The starting design is a 93-residue helical minibinder that lays a loop against the Antitoxin VbhA domain-containing protein from Gammaproteobacteria.

Target sequence: MTDTSTEAHRRACEARTWLREGYVTEAKVAELMQRISDKRGCAAANELREEMRLQWKSRREWWEGAPL

Starting design: SRRYRRLRELGERNPLVRRPVREIFELIGGEGAFAFLDMEDAKAVRKAVESALKKAKVSPELRELLEEIAEATDRAIAELEAEEAAKKAAASQ

Modelled complex:
Amino acid sequence: MTDTSTEAHRRACEARTWLREGYVTEAKVAELMQRISDKRGCAAANELREEMRLQWKSRREWWEGAPL
Amino acid sequence: SRRYRRLRELGERNPLVRRPVREIFELIGGEGAFAFLDMEDAKAVRKAVESALKKAKVSPELRELLEEIAEATDRAIAELEAEEAAKKAAASQ
């Protein structure tokens, strides 16, 4: 249980960081996905993109001052 | 973006489109986060655009801005459909 919780929290924090850095527009997201894919492979890029989508949808719960 | 700020301004000035324009921006944010819409939200944006376009007193400027949102939303829907198809193809192997 703890391992699963910790990993989910880390994924959420990583996605939130990219969102706060301004990676929300089509062009910036495409750049980020290419960079992650080059470093860590397509699966990792897709996983990050999916997590960013989840965190964007719930941004009012964690993002003070949202929406941008 | 300057154009999204203008759309929000026009939406607030016209009570007939105020609610659907607010809904659009609640979903896409001020910069237009179309890459992060899921299918449910993309369809909600599309429906909100259609609702606004059907109202009386939609100026040419307001129409043009709403159509830009519709085009971006349609691209997002197409990408989501492609993602789902790829997932189904991979799962079948």

From that loop, binder F36 reaches into a largely hydrophobic pocket formed by target L19, V24, V29, M52, R53 and W56. Binder D38, E40 and D41 pair with target K57, while the binder's fourth helix adds further salt bridges. Every structure and outcome here comes from prediction rather than measurement.

## Step 1: A35V, D41N, L80M

What would you expect from applying A35V, D41N and L80M to the binder? Expect much weaker predicted binding.

In the loop, valine adds contacts with target E26 and R49. But neutral N41, in the third helix, gives up the salt bridge to target K57, and binder E40, R75 and E83 also lose bridges. M80 makes no lasting contact. The lost charge pairing may outweigh the added packing.

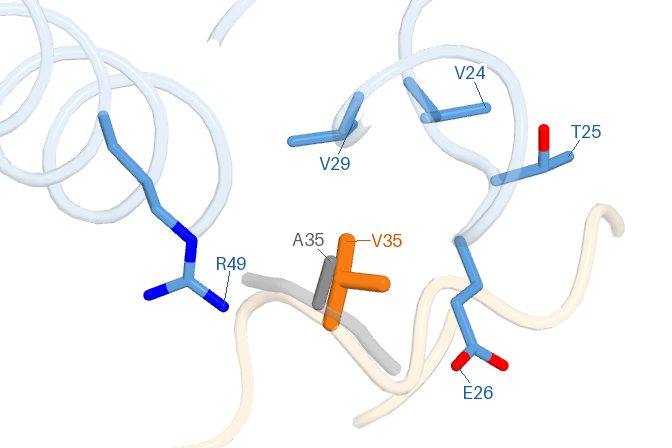
Binder A35V, with the old side chain gray, the new one orange, and target V24, T25, E26, V29 and R49 blue. Throughout, dashed lines are the polar contacts of just the one model drawn; the text follows the consensus of the predictions, so the two can differ.

## Step 2: F25Q, E26D, F36Y

Is the F25Q, E26D, F36Y variant predicted to bind less well than the starting design? Yes, less well.

Tyrosine keeps the pocket contacts and hydrogen-bonds to the backbone of target Y23. The two second-helix substitutions change little locally, yet binder L27 loses its backbone hydrogen bond to target W56, and E40 its bridge to target K57. A new hydrogen bond need not improve the whole interface.

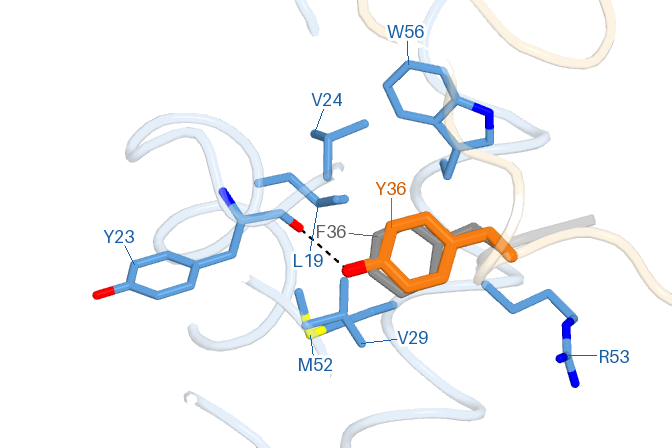
Binder F36Y among target L19, Y23, V24, M52 and W56.

## Step 3: E31D, A35P

Is it correct to say that the E31D, A35P variant outperforms the starting design? Yes, it is predicted to, and both substitutions carry forward.

Alanine rested against target V29 alone. Proline also meets target T25 and E26 and gains a backbone hydrogen bond to R53, and its ring may steady the loop. D31 only grazes the target, as glutamate did, so proline is the likelier contributor, though it is not tested alone.

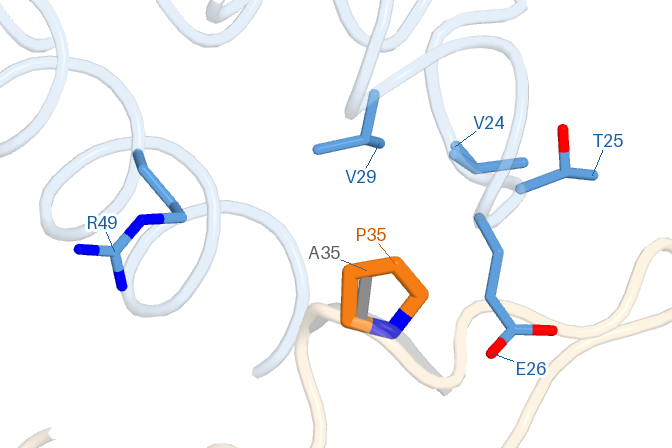
Binder A35P beside target T25, E26 and V29.

## Step 4: F34E, L37D, K87R

How does the F34E, L37D, K87R variant compare with the best design so far? Its predicted affinity falls far short.

All three original residues only brush the target, yet the variant finds no reliable placement, so contacts explain little. Two more acids in an already acidic loop may disturb its shape.

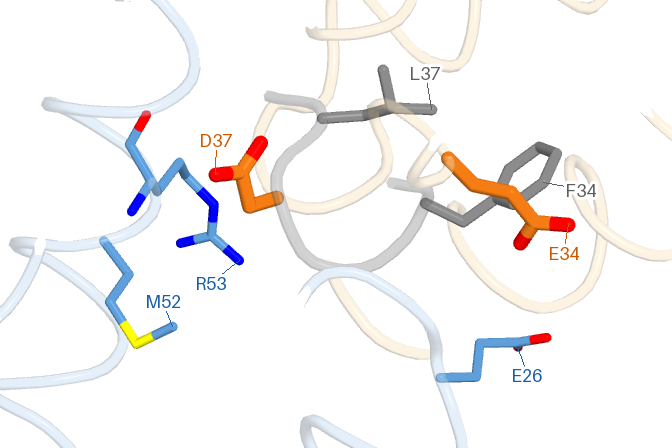
Binder L37D and F34E, laid onto the earlier design's pose, near target E26, M52 and R53.

## Step 5: E26Q, I28V, A72S

What should happen with E26Q, I28V and A72S? Binding is predicted to weaken sharply.

Binder E26 made a backbone hydrogen bond to target R59, while I28 and A72 hardly reached the target. The variant's binding mode is uncertain. Valine and serine favor helices less than the residues they replace, so the binder's own fold may suffer.

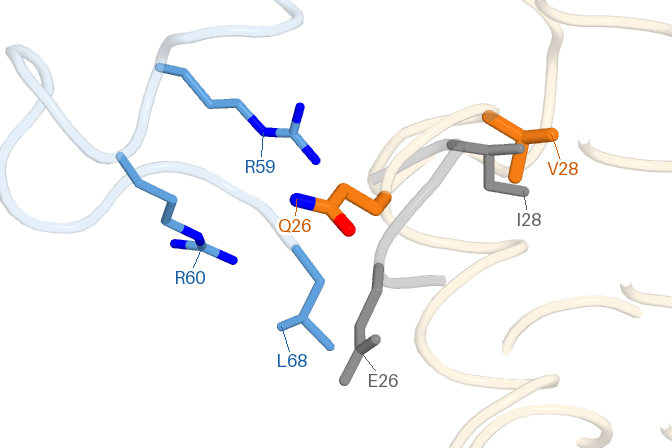
Binder E26Q and I28V with target R59, R60 and L68.

## Step 6: R8M, A33G

Does the R8M, A33G variant bind less well than the best design so far? Yes, far less well in the prediction.

Binder R8, in the first helix, only skimmed target L68, but A33 leaned on target W56. Glycine removes that methyl group and makes the loop more flexible, which could explain why no convincing complex emerges.

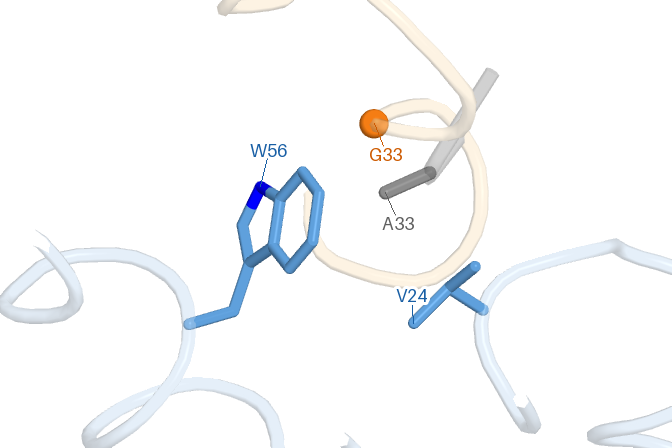
Binder A33G near target V24 and W56.

## Step 7: F25T, G29W, F36I

Would the F25T, G29W, F36I variant outperform the best design so far? No, it is predicted to underperform.

The new loop tryptophan lies against target W56 and P67. However, threonine loses the contact that binder F25 had with target L68, and isoleucine no longer reaches target L19 or V29. The added ring apparently fails to compensate, though neither loss can be singled out.

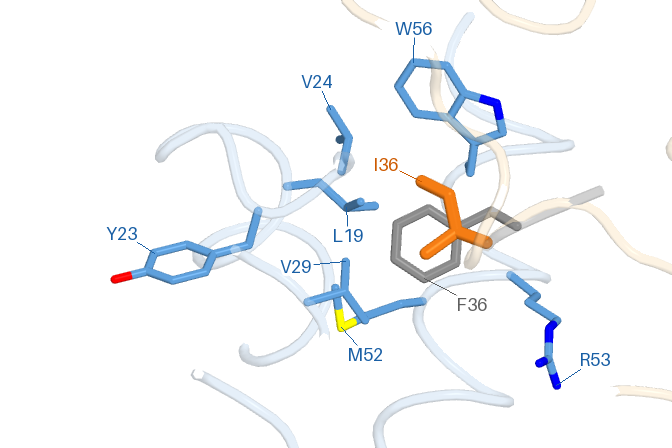
Binder F36I with target L19, V24, V29, M52 and W56.

## Step 8: E26Q, L37E, D41Q

Where does the E26Q, L37E, D41Q variant stand against the best design so far? It stands far below in computed affinity.

No dependable pose is found. Glutamine cannot replace the salt bridge from binder D41 to target K57. Yet E26Q and an acid at binder position 37 each appeared in earlier setbacks, so any of the three could contribute.

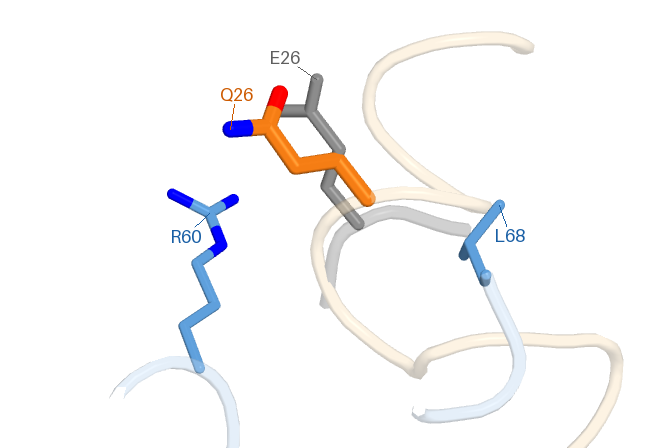
Binder E26Q, laid onto the earlier design's pose, near target R60 and L68.

## Step 9: F25D, F34W, K87M

What would you expect from F25D, F34W and K87M? Expect a large drop in predicted binding.

Aspartate is a poor substitute for binder F25 against the nonpolar target L68. Binder F34 and K87 made only glancing contacts, though a bulkier tryptophan could crowd the loop. With no settled pose, these remain inferences.

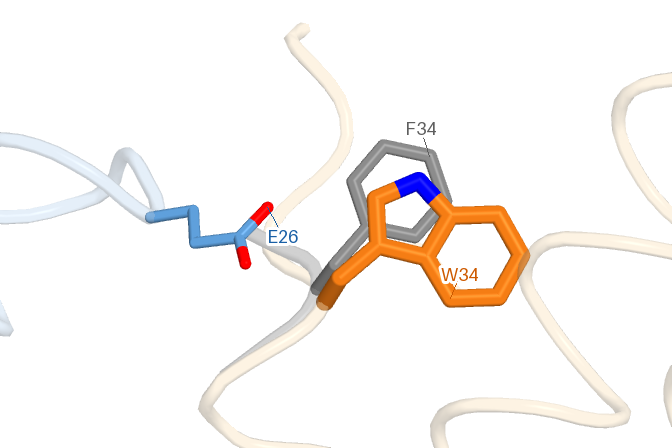
Binder F34W beside target E26.

## Step 10: F36Y, A72R, R75Y

Is the F36Y, A72R, R75Y variant a weaker binder than the best design so far? Yes, it is predicted to be much weaker.

On the fourth helix, the salt bridge to target E26 passes from binder R75 to R72, while Y75 makes no stable contact. Y36 again hydrogen-bonds to target Y23. These contacts do not explain the drop, although burying a hydroxyl may carry a cost.

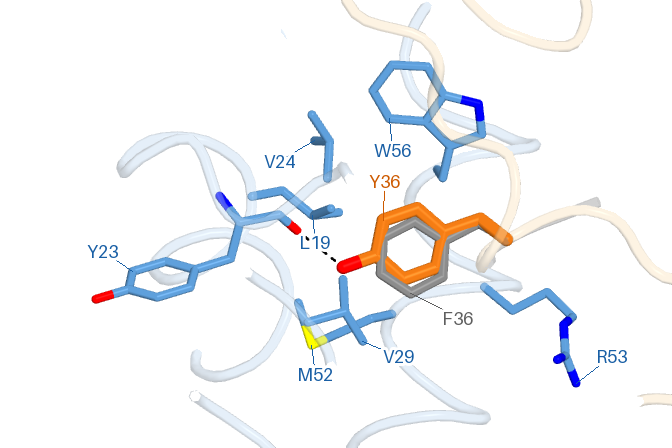
Binder F36Y surrounded by target L19, Y23, V29, M52 and W56.

## Step 11: G32H, R75Y

Can we say that G32H with R75Y beats the best design so far? No, its predicted binding is far poorer.

Tyrosine removes the charge that paired binder R75 with target E26, this time with no replacement. Histidine adds bulk where the loop passes target V24 and T25. Either could account for the variant having no well-defined docking position.

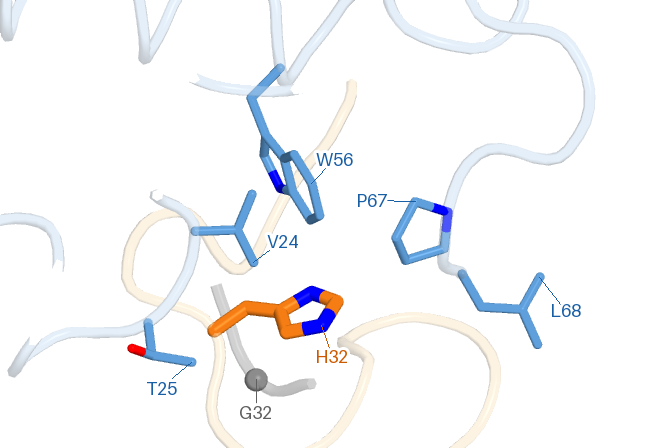
Binder G32H with target V24, T25, W56, P67 and L68.

## Step 12: R8L, F36L, D41E

How does the R8L, F36L, D41E variant compare in affinity with the best design so far? It is predicted to outperform it, and all three substitutions carry forward.

Binder L36 retains only target V24, M52 and W56 as partners. E41 lies against target K57 without the salt bridge, and L8 makes no persistent contact. The contacts do not explain the gain, but the pocket apparently accepts a nonaromatic side chain.

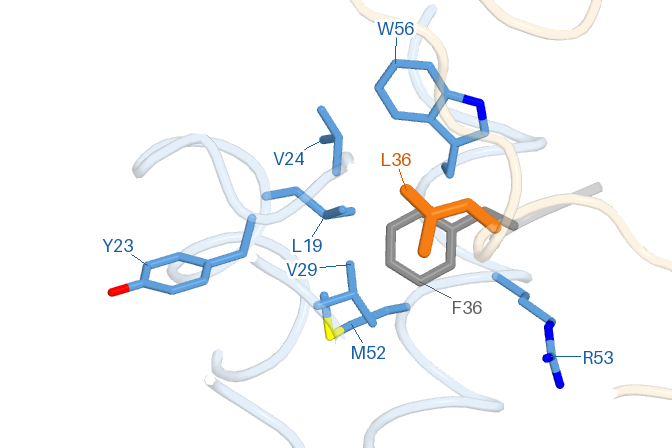
Binder F36L among target L19, V24, V29, M52 and W56.

## Step 13: G30P, L36M, E41D

What would G30P, L36M and E41D do to that design? Expect stronger predicted binding; this becomes the best design so far.

Methionine, longer and more flexible than leucine, regains target L19 and V29. Proline trades glycine's backbone hydrogen bond with target L68 for packing against P67. Binder D41 recovers its salt bridge to target K57, as does E40. Any of these changes may help.

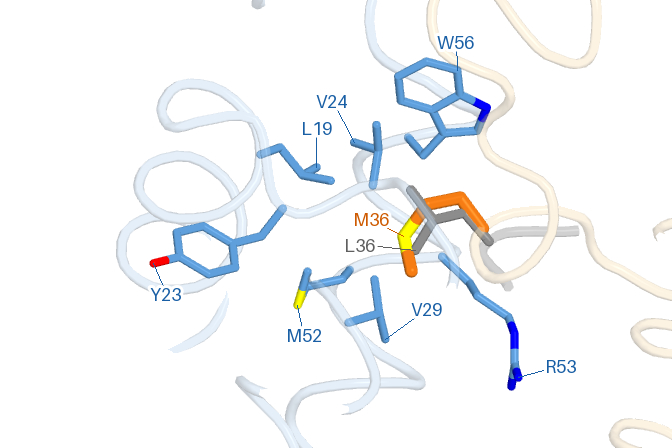
Binder L36M with target L19, V24, V29, M52 and W56.

## Step 14: E26W, I28L, P35Y

Does the E26W, I28L, P35Y variant bind less well than the best design so far? Yes, far less well as modelled.

Binder W26 adds packing against target R60 and L68, and L28 stays peripheral. Y35 contacts and hydrogen-bonds to target E26, but gives up proline's contacts with V24, T25, V29 and R53. Losing that close fit is a plausible cause.

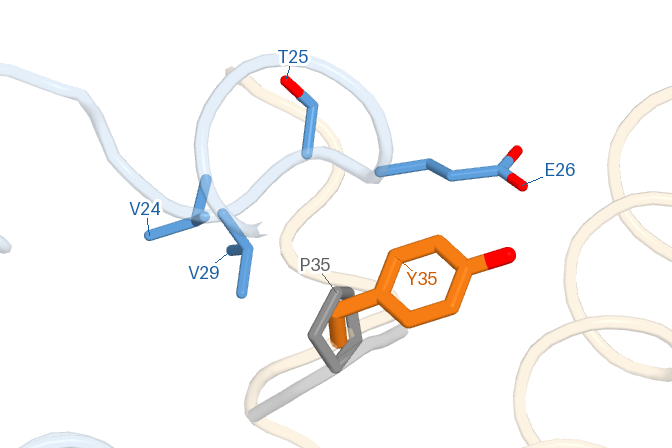
Binder P35Y beside target V24, T25, E26 and V29.

## Step 15: M36E, R75H

Is it correct that M36E with R75H improves on the best design so far? No, predicted binding is far weaker.

The variant cannot be placed with confidence. Glutamate would bury a charge among the nonpolar residues that methionine touched, and histidine, shorter and mostly neutral, is unlikely to keep arginine's bridge to target E26.

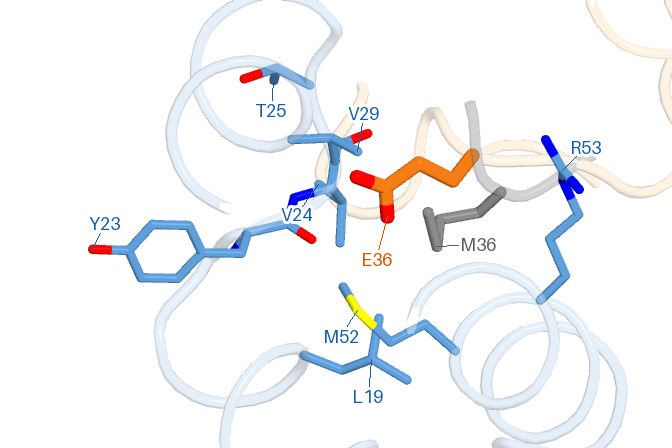
Binder M36E, laid onto the earlier design's pose, among target L19, V24, V29 and M52.

## Step 16: A33R, M36E, K87N

How does the A33R, M36E, K87N variant measure up to the best design so far? It falls far short in predicted affinity.

Again no credible pose forms. Besides the charge at binder position 36, arginine may be too large for alanine's place against target V24 and W56, and asparagine cannot keep lysine's salt bridge to target E50.

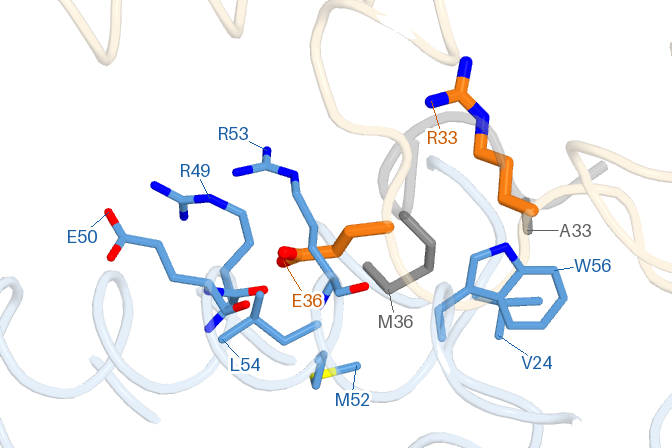
Binder M36E and A33R, laid onto the earlier design's pose, near target V24, M52, R53 and W56.

## What this target wants

The best design overall comes from step 13. It carries R8L, G30P, E31D, A35P and F36M, has a confidently modelled interface, and is predicted to bind far better than the start.

Final design: SRRYRRLLELGERNPLVRRPVREIFELIGPDGAFPMLDMEDAKAVRKAVESALKKAKVSPELRELLEEIAEATDRAIAELEAEEAAKKAAASQ

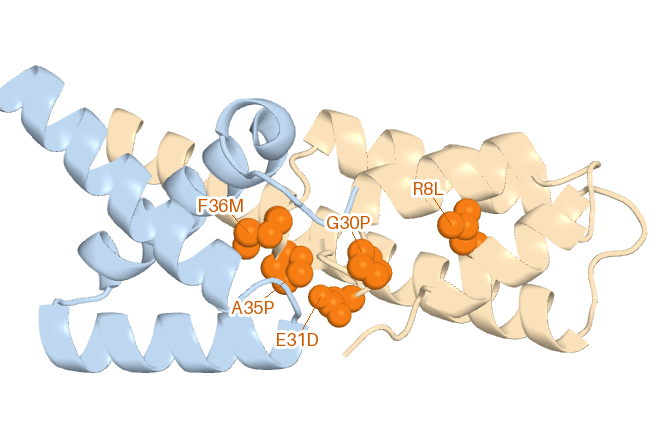
The final complex, with the target pale blue, the binder pale orange, and side chains that differ from the start as orange spheres.

Because substitutions always come in groups, individual preferences are inferred. The predictions favor a loop with a flexible hydrophobic residue, methionine or leucine, at binder position 36, facing target V24, M52 and W56. Around it they favor prolines at 30 and 35, a small alanine at 33, and phenylalanine at 25 against target L68.

They also favor complementary charges: binder acids at 38, 40 and 41 for target K57, arginine at 75 for target E26, acids at 79 and 83 for target R49 and R53, and lysine at 87 for target E50.

They disfavor charge or a hydroxyl at binder position 36, acids at 34 or 37, bulky residues at 32, 33 or 35, and neutral replacements at 41 or 75.